# Design review: a minibinder against a Zn-ribbon OB-fold protein

The target was a Zn-ribbon domain-containing OB-fold protein from Actinomycetes, possibly one domain of a longer chain. Its site combined a largely hydrophobic strand surface, a tyrosine-bearing helix and neighbouring loops, with several arginines among them.

Target sequence: MSAISDEEVLARFPRTAIDHDNKHYYKGLLERKLLVNRCRACGSWRQPPRPICSDCWSTDIEPVEVSGRAVIHLLIFLHQGPPAPGVDYSTPYPVAVVELEEQEGLRFSTTIVNADPQTLRIGLPVTLTWLERDGNPFPAFSPASPASPASPASV

Starting binder, 73 residues: GSDFFADFFADFSPGGILDFFNQMDFSPEEVREFARYFRDNLRYDEDFRELFLEILRMQGNPELIRIYDEVIN

Predicted complex (target, then binder):
């Protein structure tokens, strides 16, 4: 478990609805770890978090750091959306659902960075990288090739 | 609004949407409210609706898909 207290994570994410089921995910972000819940009884992974394993109904659920390797499962580009401070849709914003390597069907919603949008496609291997938003680490993914570590991109 | 739904859309950003989709287990009532919102806002296109359907599929409850289709159509 993270050394970060419940009080600290609430203070760092004041506009986020943090509860017992999702708090470890946010504590992980502060350490630049993508933690996903895994059932200790049957080994099944689950995203989004639930208090009970959907496969075996155990309550013995633990947050586990994933490898950060994934493939693009679904990819869209947002050319428009609701108005929001600091959002610019004139360069389409990539939104992806990736399948994490840990389990078939284990999906995570993210954006893709450090890439020419024209090179993105379903099935493309991607790896976890980190953005900074509102002073906190925020997960993103970037193409696995070239394999050099990605520097945090400004967003 | 003072409810979560109204506050969420007032501060809508792509990062906020991604965070929300990764951490929420949607109830039928929430799916209805999102479907009404997407139906009534002409800014959202077919790609965004497809994304939300995939998010609902990840929930593993086919009733949520039925509710969404009922409201949006």
């Amino acid at each position: 478990m993270s050394a970060i207290s419940d009080e600290e994570v609430l203070a760092r994410f004041p506009r986020t609805a943090i509860d017992h089921d999702n708090k470890h995910y946010y504590k992980g972000l502060l350490e630049r770890k993508l933690l996903v819940n895994r059932c200790r009884a049957c080994g099944s992974w689950r995203q989004p978090p639930r208090p009970i394993c959907s496969d075996c109904w155990s309550t013995d659920i633990e947050p586990v750091e994933v490898s950060g390797r994934a493939v693009i499962h679904l990819l869209i580009f947002l050319h428009q959306g609701p108005p929001a401070p600091g959002v610019d849709y004139s360069t389409p914003y990539p939104v992806a659902v990736v399948e994490l390597e840990e389990q078939e069907g284990l999906r995570f919603s993210t954006t893709i960075v450090n890439a020419d949008p024209q090179t993105l496609r379903i099935g493309l291997p991607v790896t976890l990288t980190w953005l900074e938003r509102d002073g906190n680490p925020f997960p993103a993914f970037s193409p696995a090739s070239p394999a050099s570590p990605a520097s945090p991109a400004s967003v | 609004g003072s409810d979560f739904f109204a506050d969420f859309f007032a501060d809508f950003s792509p990062g906020g949407i991604l965070d929300f989709f990764n951490q929420m287990d949607f109830s039928p009532e929430e799916v209805r409210e999102f479907a009404r919102y997407f139906r009534d806002n002409l800014r959202y296109d077919e790609d965004f609706r497809e994304l939300f359907l995939e998010i609902l599929r990840m929930q593993g409850n086919p009733e949520l898909i039925r509710i969404y289709d009922e409201v949006i159509n």

At the start, the binder's second helix lay against target Tyr25, Tyr26 and Phe108 to Thr111. Its fourth helix covered target Leu74, Ile76, Leu78, Val95 and Val97 and reached Arg107.

All structures and binding outcomes here were computed, and none was measured. Each step was compared with the baseline, the best design up to that point.

## 1. S13F/G15L/N22T/Q59Y

Introducing S13F/G15L/N22T/Q59Y was predicted to lower binding sharply. In the baseline, binder Asn22 had rested on target Phe108 and Ser109 and hydrogen-bonded to the latter's backbone. The shorter, branched threonine may have been unable to do this, but the variant gave no reliable structure in which to check.

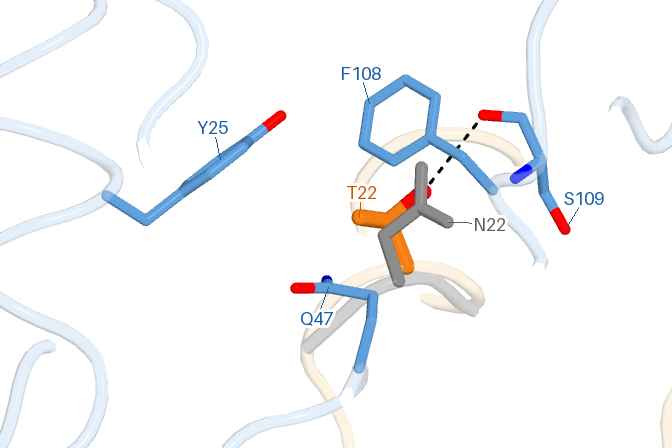
N22T near target Tyr25, Gln47, Phe108 and Ser109, with the old side chain gray, the new one orange and target residues blue. Each close-up shows one of several predicted models, with close polar atoms joined by dashes; the description keeps to bonds found in a majority of the models.

## 2. S13V/E54D

The computed outcome of S13V/E54D was a less stable complex. On the binder's fourth helix, Asp54 kept the salt bridge to target Arg107 but lost glutamate's packing against target Leu74 and Val97. That loss probably outweighed the closer contact between binder Val13 and target Ala84, suggesting that length mattered as well as charge.

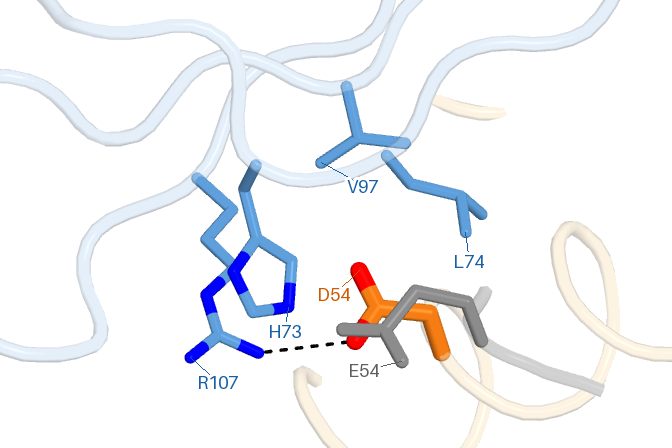
E54D beside target His73, Leu74, Val97 and Arg107.

## 3. N22T/Q23H/F48L/L51Y

When N22T/Q23H/F48L/L51Y was introduced into the baseline, predicted binding weakened. Binder Thr22 lost the hydrogen bonds to target Gln47 and Ser109, His23 left target Tyr25 and Tyr26, and Leu48 only grazed target Leu78. Binder Tyr51 covered more of the strand surface than leucine had and bonded to target Ser109, apparently without compensating.

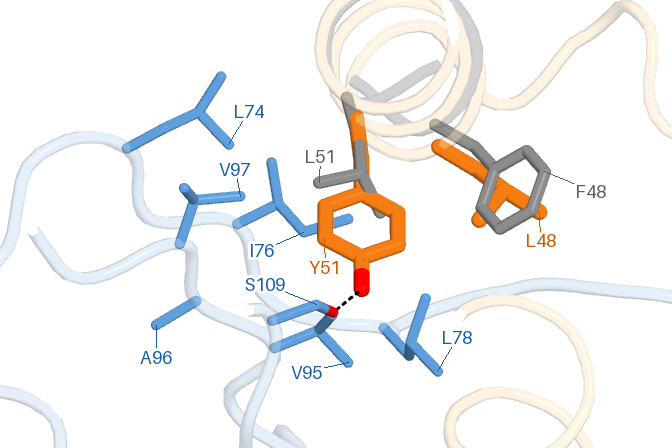
L51Y and F48L over target Leu74, Ile76, Leu78, Val95, Val97 and Ser109.

## 4. L18H/R43S/D47L

Owing to L18H/R43S/D47L, the modelled complex weakened greatly. Binder Leu18 had lain along target Ser109 to Thr111 and Asp47 against target Ile76, while Arg43 had been peripheral. A rigid, polar histidine may have fitted poorly in leucine's place, although no dependable pose emerged to show it.

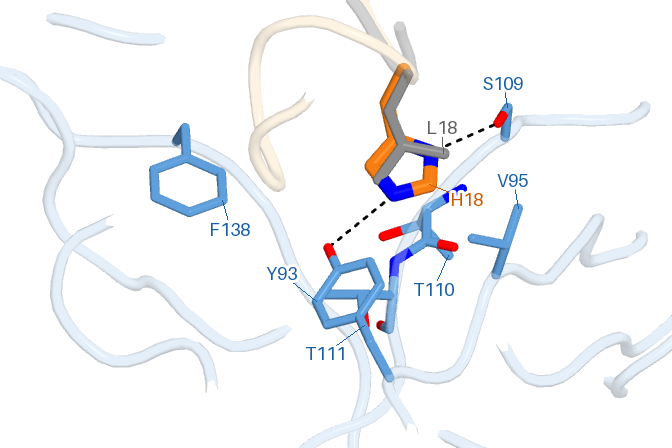
L18H among target Val95, Ser109, Thr110, Thr111 and Phe138.

## 5. G15Y/N22Q/Y44I

The model indicated that G15Y/N22Q/Y44I weakened the interface. The contacts did not readily explain this. Binder Tyr15 gained packing against target Val87, Arg133 and Phe138, plus a hydrogen bond to that arginine. Binder Gln22 preserved asparagine's hydrogen bonds while shifting some packing from target Ser109 to Gln47, and binder Ile44 gave up only a glancing contact.

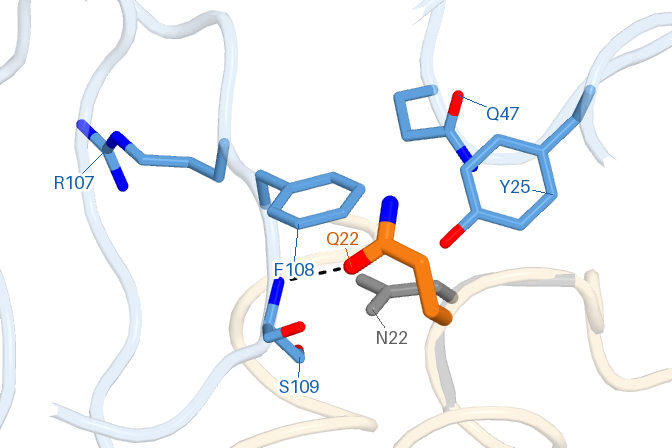
N22Q beside target Gln47, Phe108 and Ser109.

## 6. D19S/N22R/L42F/E54I

Introducing D19S/N22R/L42F/E54I lowered predicted binding severely, and the binder could not be placed with confidence. The replacements removed the side chains that had linked binder Asp19 to target Tyr26, binder Asn22 to target Ser109, and binder Glu54 to target Arg107. Losing these polar anchors together was a plausible cause.

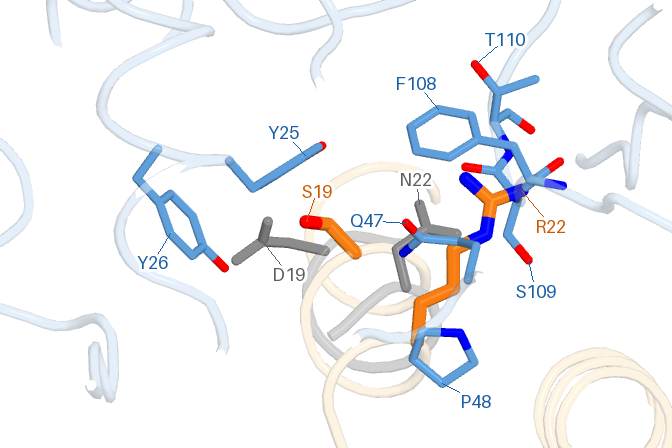
N22R and D19S, laid onto the earlier design's pose, near target Tyr26, Gln47, Phe108 and Ser109.

## 7. D11L/D19I/D47R/F48Y

The predicted outcome of D11L/D19I/D47R/F48Y was a strongly destabilized complex. Isoleucine could not reproduce the hydrogen bond from binder Asp19 to target Tyr26, and the binder residues facing target Ile76 and Leu78 changed too. Removing acids near an arginine-rich site may also have hurt, but without a trustworthy pose these remained conjectures.

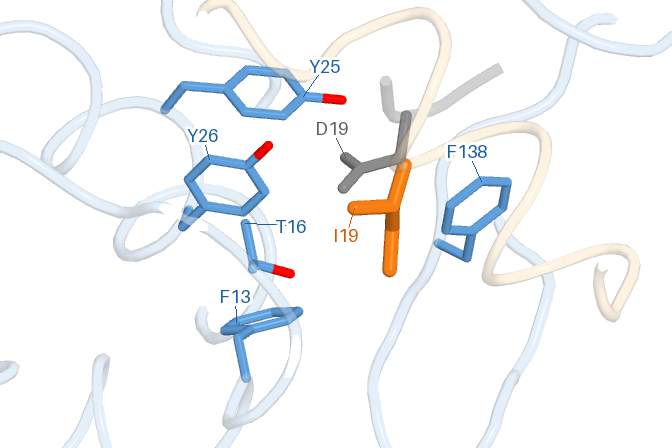
D19I near target Thr16, Tyr25 and Tyr26.

## 8. L18S/Q23N

When L18S/Q23N entered the baseline, computed binding was essentially unchanged. Binder Ser18 lost leucine's contact with target Thr111 but hydrogen-bonded to the backbone of target Thr110. Binder Asn23 stayed against target Tyr25 and Tyr26 and added a hydrogen bond to the latter. Polar gains may have balanced lost packing, and the pair was not carried forward.

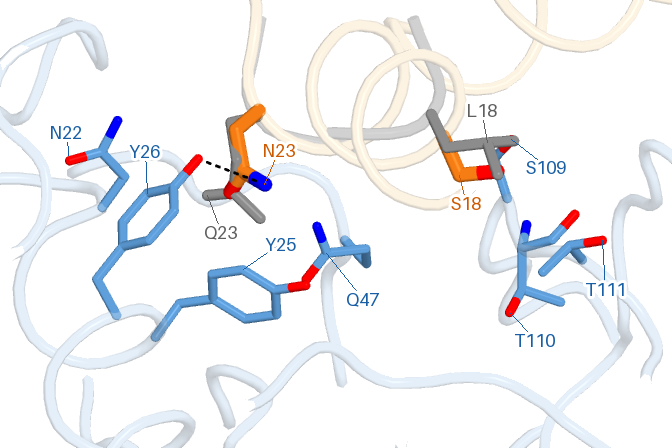
Q23N and L18S with target Tyr25, Tyr26, Ser109, Thr110 and Thr111.

## 9. D11E/D47M

With D11E/D47M, the modelled complex stayed about as stable as before. Binder Met47 leaned on target Leu78 instead of Ile76, while binder Glu11 merely brushed target Arg15. Contacts from binder Leu51 to target Ile76 and binder Gln59 to target Arg50 disappeared at no evident net cost. The starting design remained the baseline.

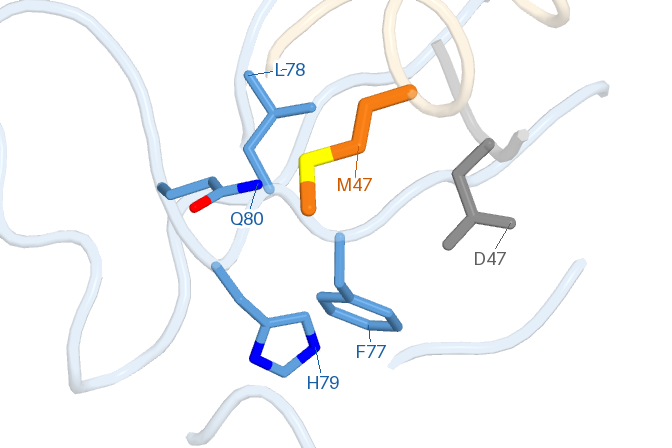
D47M near target Phe77, Leu78, His79 and Gln80, with the old binder laid onto the new pose.

## 10. S13D/L51F

According to the model, S13D/L51F strengthened the interface, and the variant became the baseline. Binder Leu51 had reached target Ile76 and Val95, and the broader phenylalanine also covered Leu74 and Val97 of that hydrophobic patch. In the loop before the binder's second helix, Asp13 settled against target Ala84 and formed a salt bridge with target Arg133. Either replacement, or both, could have supplied the gain.

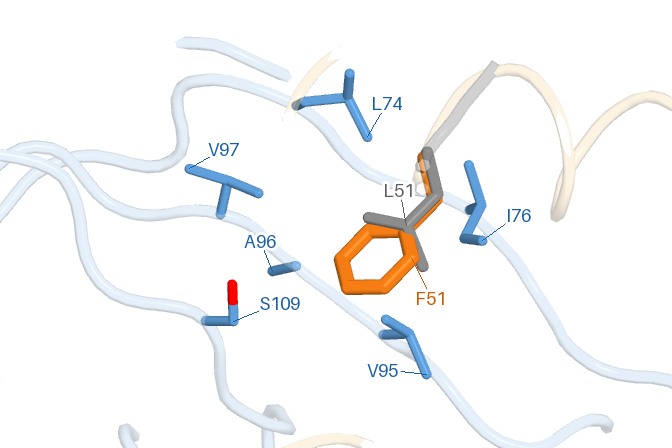
L51F over target Leu74, Ile76, Val95 and Val97.

## 11. D13E/F51I/I55H

Introducing D13E/F51I/I55H was predicted to lower binding. Binder Ile51 no longer reached target Leu74 or Val95. Binder Glu13 kept the bridge to target Arg133 but approached the similarly charged target Asp134. Reduced packing and repulsion probably outweighed a new hydrogen bond from binder His55 to target Ser109.

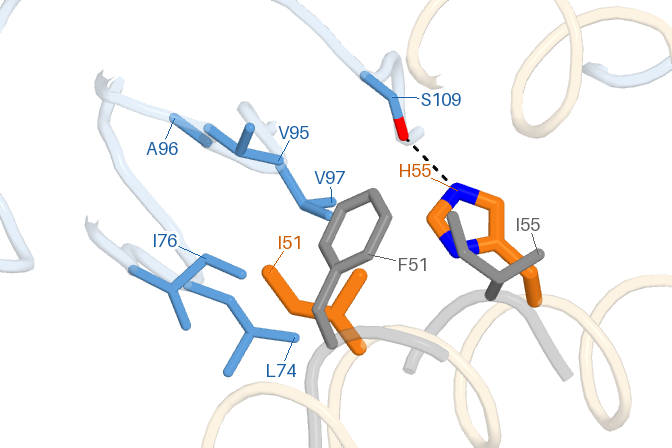
F51I and I55H beside target Leu74, Ile76, Val95, Val97 and Ser109.

## 12. F12L/F51N/I55N/Q59R

The modelled outcome of F12L/F51N/I55N/Q59R was a destabilized complex. The small, polar Asn51 of the binder retained only target Ile76, again suggesting that this patch favored broad nonpolar cover. Binder Arg59 lay against target Pro48 but lacked the earlier backbone hydrogen bond with target Arg50. Binder Asn55 bonded to target Ser109, and position 12 stayed marginal.

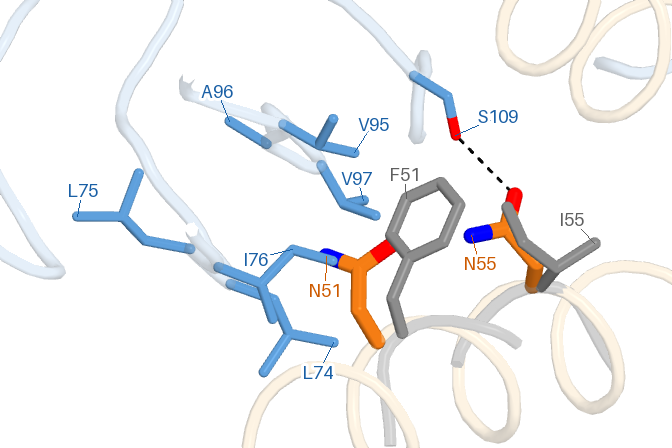
F51N and I55N beside target Leu74, Ile76, Val95, Val97 and Ser109.

## 13. D11N/G15E/D25R/N61D

When D11N/G15E/D25R/N61D was introduced, predicted binding improved, and all four replacements were kept. Binder Glu15 packed against target Arg133 and Phe138, which glycine had scarcely reached. Elsewhere, binder Met24 met target Ala17, and binder Gln59 added a hydrogen bond to target Arg50. These gains may have offset trading binder Asp25's salt bridge with that arginine for a close pairing of positive charges. Binder positions 11 and 61 made no lasting contact.

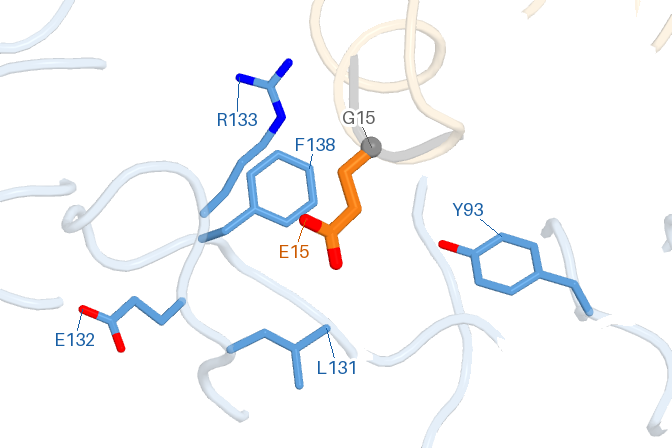
G15E near target Tyr93, Leu131, Arg133 and Phe138.

## 14. S2Y/N22D/Q23V/Q59Y

Owing to S2Y/N22D/Q23V/Q59Y, the computed complex became far weaker, with no credible pose. Aspartate lacked the amide donor that binder Asn22 had offered the backbone of target Ser109, one possible cause. The packing of binder Gln23 against the target's helical tyrosines and the bonds of binder Gln59 with target Arg46 and Arg50 may also have suffered.

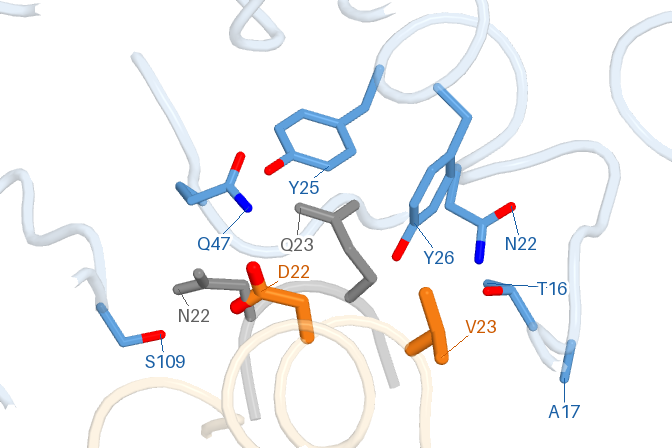
Binder N22D and Q23V near target Tyr25, Tyr26, Gln47 and Ser109.

## 15. I17L/F20Y/M24N

The model showed I17L/F20Y/M24N strengthening the interface, and this variant became the baseline. Binder positions 17 and 20 had no steady target contact before or after, and Asn24 touched target Ala17 less than methionine had. The benefit was probably indirect, perhaps through a settling of the second helix: binder Glu15 gained a salt bridge to target Arg133, and binder Gln23 a backbone hydrogen bond with the target's own Asn22.

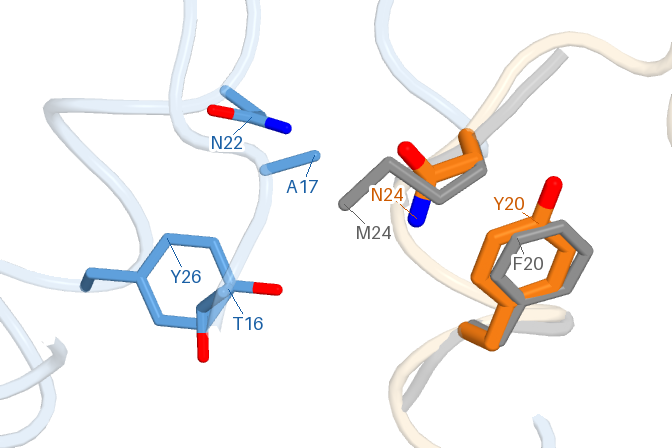
M24N and F20Y near target Thr16, Ala17, Asn22 and Tyr26.

## 16. L18I/E50Y/E54N

Introducing L18I/E50Y/E54N reduced predicted binding. Binder Asn54 lost the salt bridge to target Arg107 and the packing against target His73 and Val97, while backbone hydrogen bonds with target Arg46 also vanished. These losses seemed to outweigh the added reach of binder Ile18 to target Val95 and Phe138. Binder Tyr50 simply kept glutamate's contact with target Leu74.

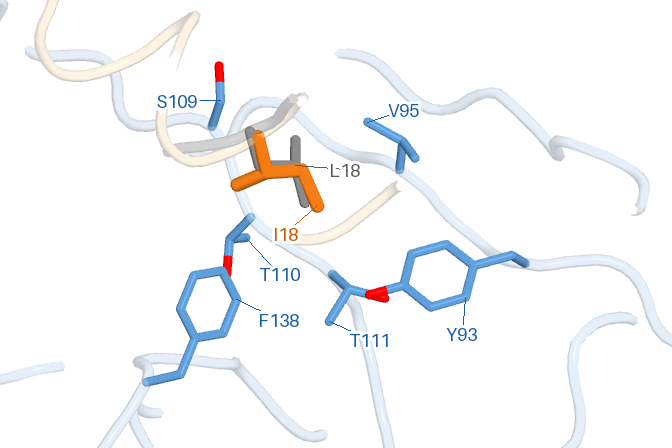
L18I among target Val95, Ser109, Thr110, Thr111 and Phe138.

## 17. N22D/Q23D/L42V/F51Y

The computed outcome of N22D/Q23D/L42V/F51Y was a much less stable complex, in a shifted pose. Binder Asp22 and Asp23 lost the amides' contacts, and the links from binder Asp13 to target Arg133 and binder Asp19 to target Tyr26 broke. Binder Tyr51 still covered the hydrophobic patch and Val42 only skimmed target Leu78, so the second helix was the likelier source of trouble.

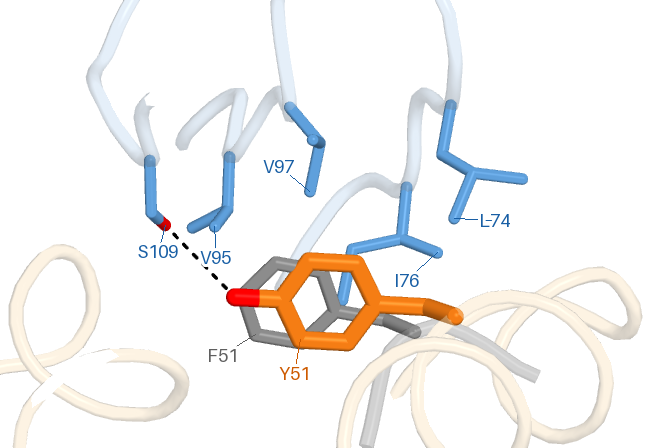
F51Y over target Leu74, Ile76, Val95, Val97 and Ser109.

## The resulting design

The best design came from step 15 and carried D11N/S13D/G15E/I17L/F20Y/M24N/D25R/L51F/N61D. It was predicted to bind far better than the start, with a confidently modelled interface.

Final sequence: GSDFFADFFANFDPEGLLDYFNQNRFSPEEVREFARYFRDNLRYDEDFREFFLEILRMQGDPELIRIYDEVIN

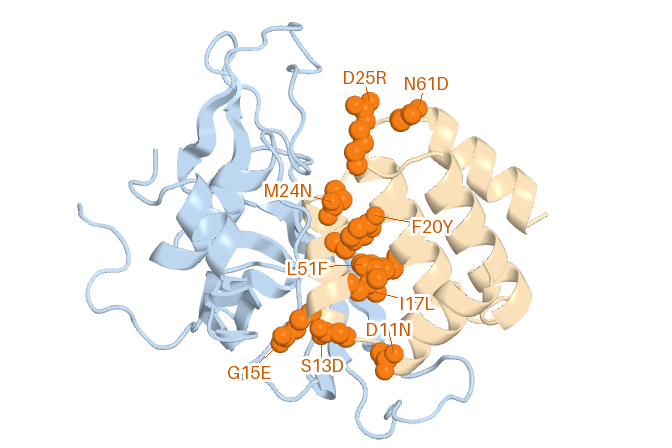
The whole final complex, with the target pale blue, the binder pale orange and side chains that differ from the start as orange spheres.

## What the predictions favored

No step isolated a single replacement, so these preferences were inferences.

On the binder's fourth helix, the predictions favored a broad, nonpolar Phe51 over target Leu74, Ile76, Val95 and Val97. Binder Glu54 supplied both the length to pack and the charge to pair with target Arg107. Binder Phe48 covered target Leu78, while binder Met58 and Gln59 held the target loop bearing Arg46 and Arg50.

On the second helix, they favored the short amide of Asn22 against the backbone of target Ser109, with binder Asp19 and Gln23 at the target's helical tyrosines. Binder Leu18 lay along target Ser109 to Thr111, although Ser18 and Asn23 were tolerated together. Acids at binder positions 13 and 15 suited target Arg133, whereas the salt bridge to target Arg50 appeared dispensable.

The predictions argued against isoleucine or asparagine in place of binder Phe51, shortening or neutralizing Glu54, and replacing Asp19. They argued most often against replacing binder Asn22: every variant with threonine, glutamine, arginine or aspartate there fared worse.